Researcher: The target is a carboxypeptidase regulatory-like domain-containing protein from Lacihabitans.

Target sequence: MNTKMKAKLLFVILSFFFLNCEKSDVAALGVIQGKVTVGPLCGTVPAGLDPNRDNPCGLSDADLNAIYGDYKVVVSPTISSDKVTAKEKVLDKSGAFVFEIPTGEYRVQVLKKDGSAIVAASEKNILTKTINLSQNQVVEVSLYVEKTIK

Starting minibinder: QNPSYIKVTRIIEEVEIGNTRGLVYKSLNKPNTYIANIFFYEDGEQVDGQFIIEIEDPDKTYDEKTLRKIAKKIVKEIIKLREKKQKKKKKQ

Modeller: All structures and binding effects here are computed predictions, not measurements.

Researcher: What does N2→E + L23→F do to the binder? Loop residue N2 has no lasting contact, and L23, in strand 3, grazes target V31 and E100.

Modeller: It is predicted to destabilize the complex, so the starting design remains the baseline. F23 rests against both residues, but the binder shifts and its R21 stops packing against E100. The ring may crowd this patch.

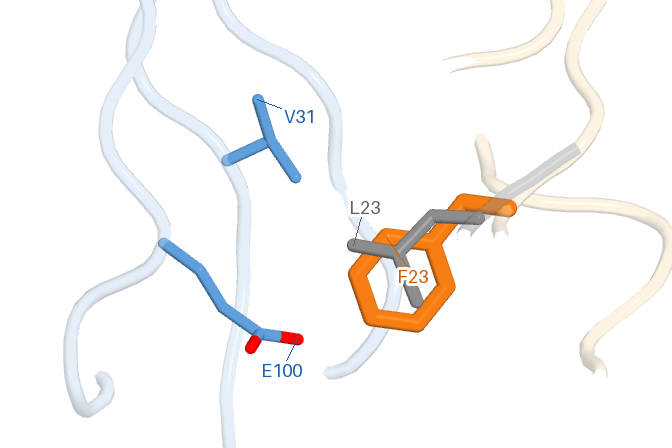
L23→F is shown with the old side chain gray, the new one orange, and target V31 and E100 blue. Only one of the repeated predictions is pictured each time, with dashes for its possible hydrogen bonds; some don't hold up in repeat predictions, and the text doesn't count them.

Researcher: And I6→M + Y62→W + L67→V? I6, in strand 1, touches target I131; loop Y62 and helical L67 have no steady partners.

Modeller: Together they are predicted to destabilize the complex, although M6 also reaches target V139. Losing a strand-favoring isoleucine or disturbing the binder's fold could be responsible.

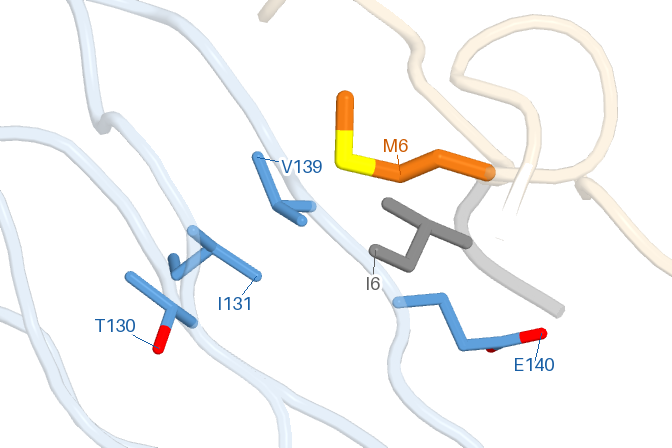
I6→M appears beside target T130, I131, V139 and E140.

Researcher: What about I11→E + Y62→L? Both are loop positions, and I11 lies against target N136 and V138, pairing backbones with N136.

Modeller: This mutant is predicted to destabilize the complex greatly. No reliable binding arrangement emerges, perhaps because glutamate's charge is costly against nonpolar V138.

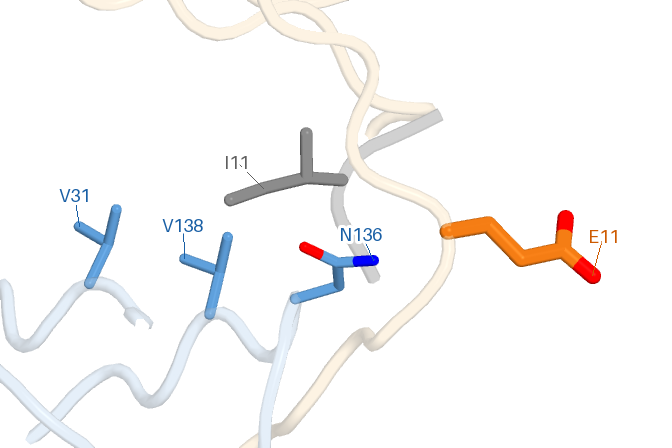
I11→E is overlaid on the earlier pose near target V31, N136 and V138.

Researcher: How does K7→R + I55→L + I70→S fare? K7, in strand 1, pairs backbones with target E140; I55 in strand 5 and helical I70 lack steady contacts.

Modeller: Destabilization is predicted, despite a new salt bridge from R7 to target E140. Replacing the helix's isoleucine with small, polar serine may weaken the fold.

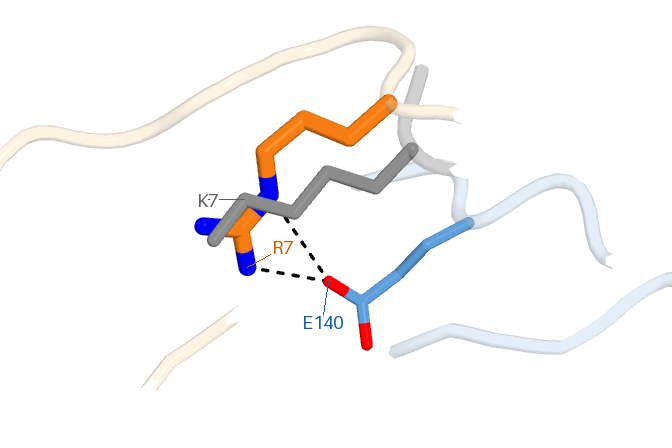
K7→R is drawn with target E140.

Researcher: Take L23→V alone, at the leucine that brushes target V31 and E100.

Modeller: It is predicted to stabilize the complex and becomes the baseline. V23 still only brushes them, but binder N37 and I52 now meet target V98, and binder I6 meets target K129. Hydrogen bonds to target Q33 and V98 disappear. A compact, strand-favoring valine may let its neighbors settle closer.

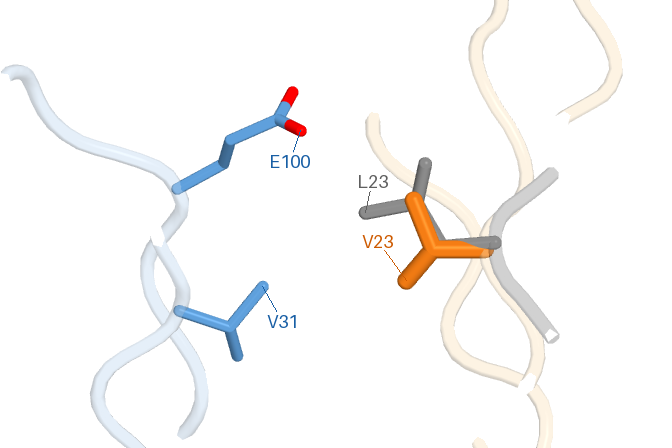
L23→V sits opposite target V31 and E100.

Researcher: And Y25→L? This strand 3 tyrosine hydrogen-bonds to target Q33 and covers V138.

Modeller: That single change is predicted to destabilize the complex severely, leaving the binder's placement uncertain. Leucine lacks both the ring and the polar tip, so hydrophobicity alone seems insufficient here.

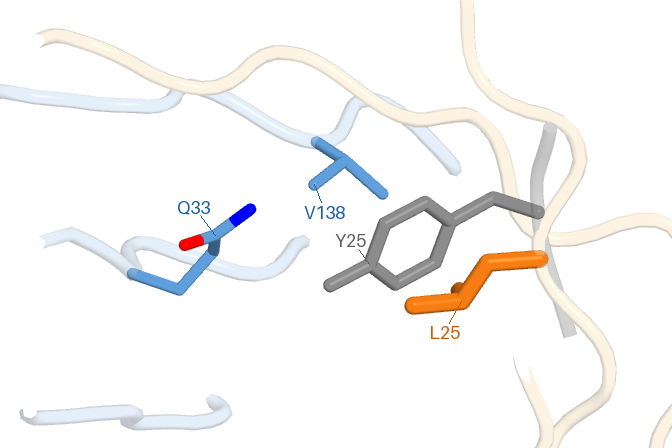
Y25→L is superimposed on the earlier pose beside target Q33 and V138.

Researcher: What of I6→V + T9→P + N37→D? I6 touches target K129 and I131, T9 pairs strand 1 with target V138, and N37, in strand 4, touches target V98.

Modeller: A large destabilization is predicted, with no dependable pose. Proline is a likely culprit because it lacks the backbone NH used in strand pairing, though the other changes may contribute.

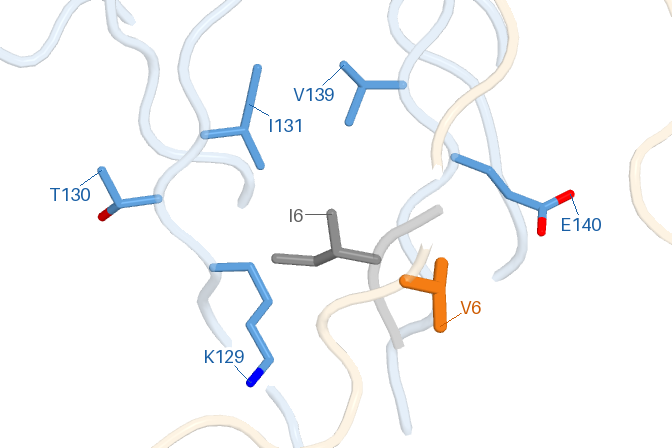
I6→V is laid onto the earlier pose near target K129, I131 and V139.

Researcher: Consider S4→G + Y5→S + K7→R in strand 1. S4 now lacks steady contacts, Y5 touches target I126 and pairs with S142, and K7 pairs with target E140.

Modeller: These are predicted to stabilize the complex, and all carry forward. G4's backbone bonds to target K129 and S142, S5 adds a hydrogen bond to S142, and R7 forms a salt bridge with target E140. Binder Y25 loses its bond to target Q33. Longer strand pairing plausibly helps, but no change earns sole credit, and R7 also featured in a losing mutant.

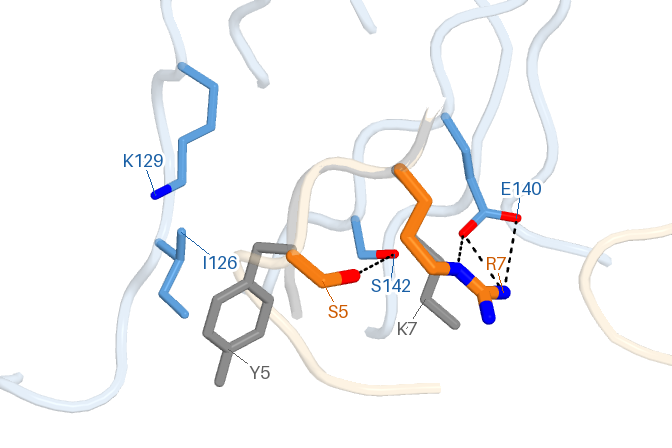
Y5→S + K7→R is shown with target I126, K129, E140 and S142.

Researcher: What happens with Q50→A + F51→Y? Loop Q50 touches target V98 and bonds to its backbone; F51, in strand 5, has no regular contact.

Modeller: The pair is predicted to stabilize the complex and joins the baseline. The binder shifts, A50 only skims V98, and Y51 finds no partner, so the contacts do not explain the gain.

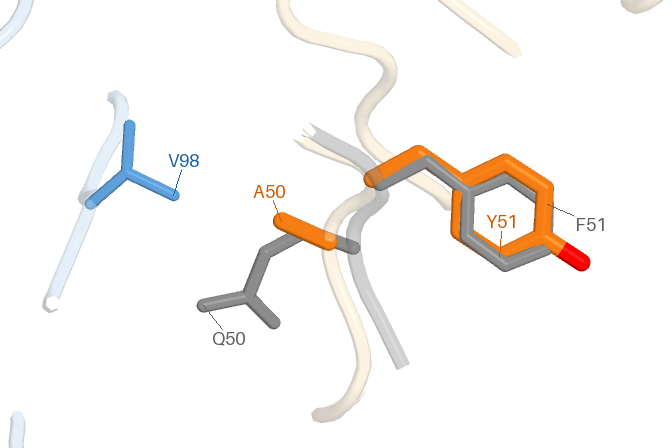
Q50→A + F51→Y appears near target V98, with the old binder laid onto the new pose.

Researcher: And L28→F, at a loop leucine resting against target E140?

Modeller: Predicted stability is about the same, so the baseline keeps leucine. F28 touches the same residue. As the pose moves, binder Y25 regains its bond to target Q33 while binder N29 loses one to E140, possibly an even trade.

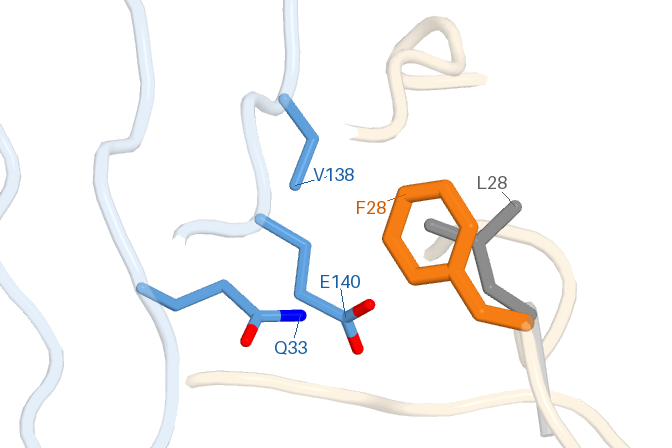
L28→F is pictured with target Q33, V138 and E140.

Researcher: How about R7→Q + Y25→Q? R7 has the salt bridge to target E140, and Y25 covers target V138.

Modeller: They are predicted to destabilize the complex. Q7 hydrogen-bonds to E140 and Q25 still touches V138, but the binder shifts and loses packing elsewhere. The missing charge or the missing ring could account for it.

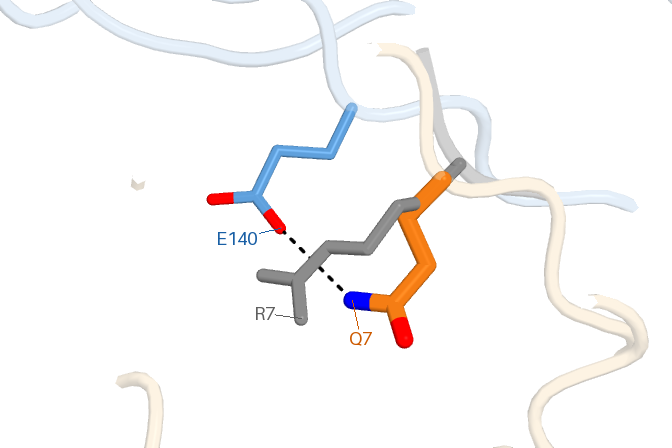
R7→Q faces target E140.

Researcher: And V8→A + F39→P? V8, in strand 1, touches target Q137; F39, in strand 4, spans target V31, V98, F99 and E100.

Modeller: The prediction is strong destabilization, without a trustworthy pose. Proline probably disrupts the strand while removing a broad aromatic contact, though the alanine's share is unknown.

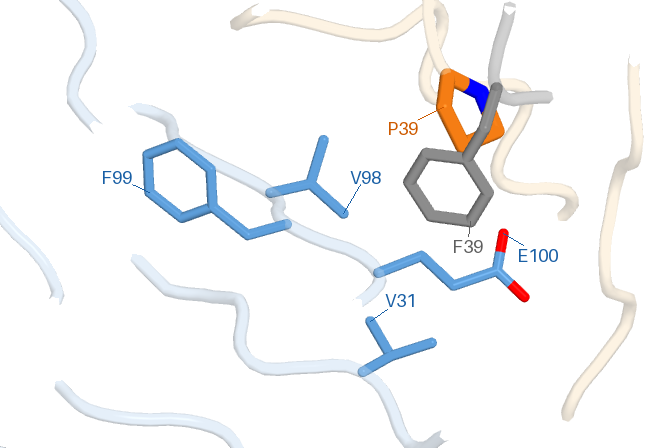
F39→P is displayed against target V31, V98, F99 and E100.

Researcher: What does E54→A do? This strand 5 glutamate leans on target K6.

Modeller: It is predicted to leave stability essentially unchanged, and the baseline stands. The pose shifts and the contact vanishes, suggesting it contributes little.

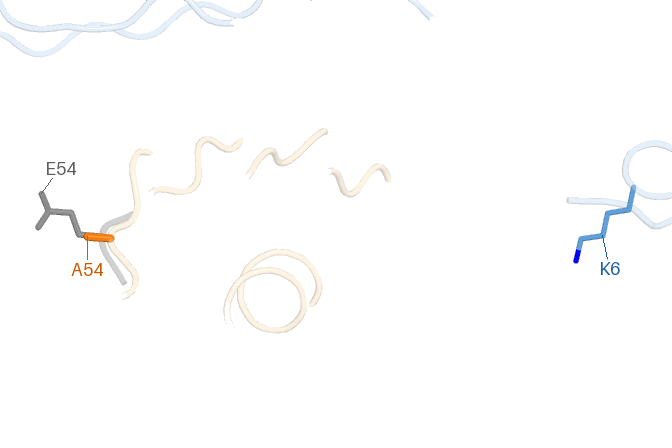
E54→A is shown near target K6.

Researcher: Then R21→Q + Y41→L + E54→R? R21, in strand 3, forms a salt bridge with target E100, loop Y41 hydrogen-bonds to it, and E54 touches target K6.

Modeller: This combination is predicted to destabilize the complex sharply, and no convincing placement remains. Target E100 losing both partners is a plausible cause; arginine might also repel target K6.

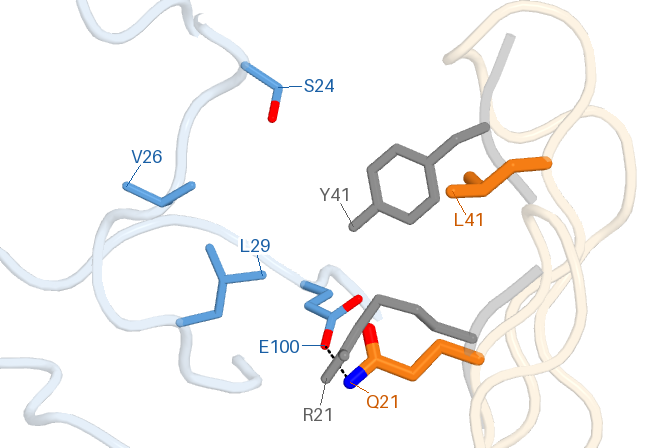
R21→Q + Y41→L appears with target S24, V26, L29 and E100.

Researcher: What about E14→K + V15→L + Y25→F? In strand 2, E14 grazes target N136 and V15 has no steady partner; Y25 covers target V138.

Modeller: A large destabilization is predicted. K14 bonds to N136 and F25 still covers V138, but the binder shifts and its N29 releases target E140. Tyrosine's hydroxyl may matter, yet the baseline shows no target bond for it, so the cause is unclear.

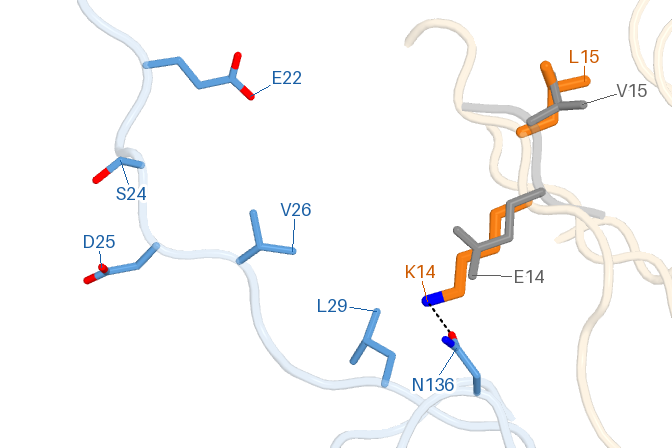
E14→K + V15→L is drawn near target E22, D25 and N136.

Researcher: And I11→T + E16→Q + I74→L? I11 touches and pairs with target N136, E16 in strand 2 lacks steady contacts, and helical I74 skims target M5.

Modeller: Predicted stability hardly moves, and the changes are not kept. In a shifted pose, T11 retains the pairing and adds a bond to N136's backbone, perhaps offsetting lost packing. Neither Q16 nor L74 holds the target.

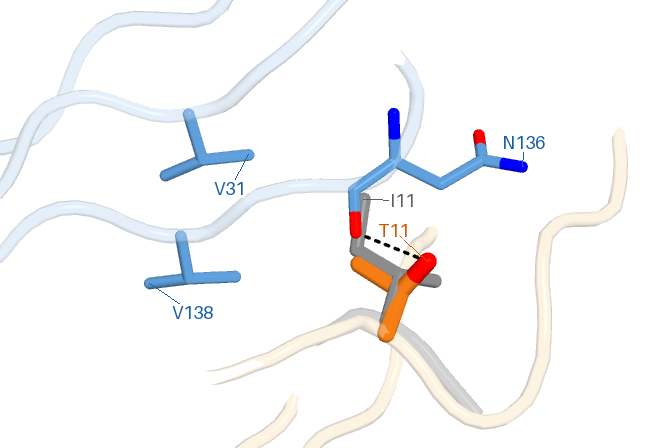
I11→T lies beside target V31, N136 and V138.

Researcher: Which design comes out best?

Modeller: The one carrying S4→G + Y5→S + K7→R + L23→V + Q50→A + F51→Y, which is predicted to stabilize the complex greatly relative to the start.

Final sequence: QNPGSIRVTRIIEEVEIGNTRGVVYKSLNKPNTYIANIFFYEDGEQVDGAYIIEIEDPDKTYDEKTLRKIAKKIVKEIIKLREKKQKKKKKQ

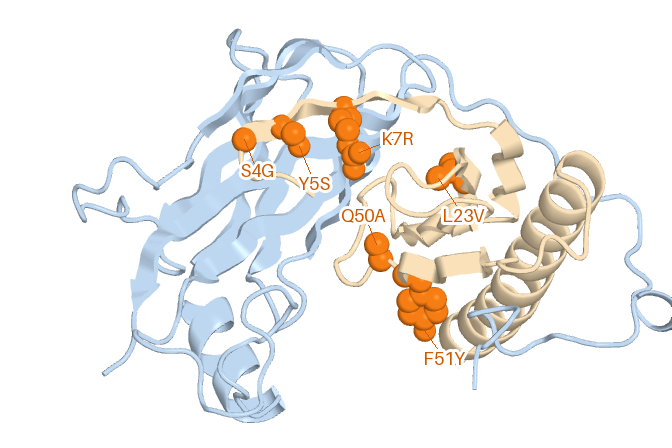
The final complex shows the target in pale blue, the binder in pale orange, and changed side chains as orange spheres.

Researcher: What does this target want from a binder?

Modeller: The predictions favor unbroken backbone pairing from binder positions 4 to 11 along target N136 to S142. That goes with small residues at 4 and 5, isoleucine at 6, arginine at 7 facing target E140, and uncharged isoleucine or threonine at 11.

Elsewhere on the binder, they favor compact valine at 23, tyrosine at 25 over target V138, phenylalanine at 39 over target V31 and V98, and R21 and Y41 as polar partners for target E100.

They argue against leucine at 25. Less certainly, because these changes come in combinations, they also disfavor proline in the contacting strands, negative charge at 11, a bulky ring at 23, and removing target E100's partners.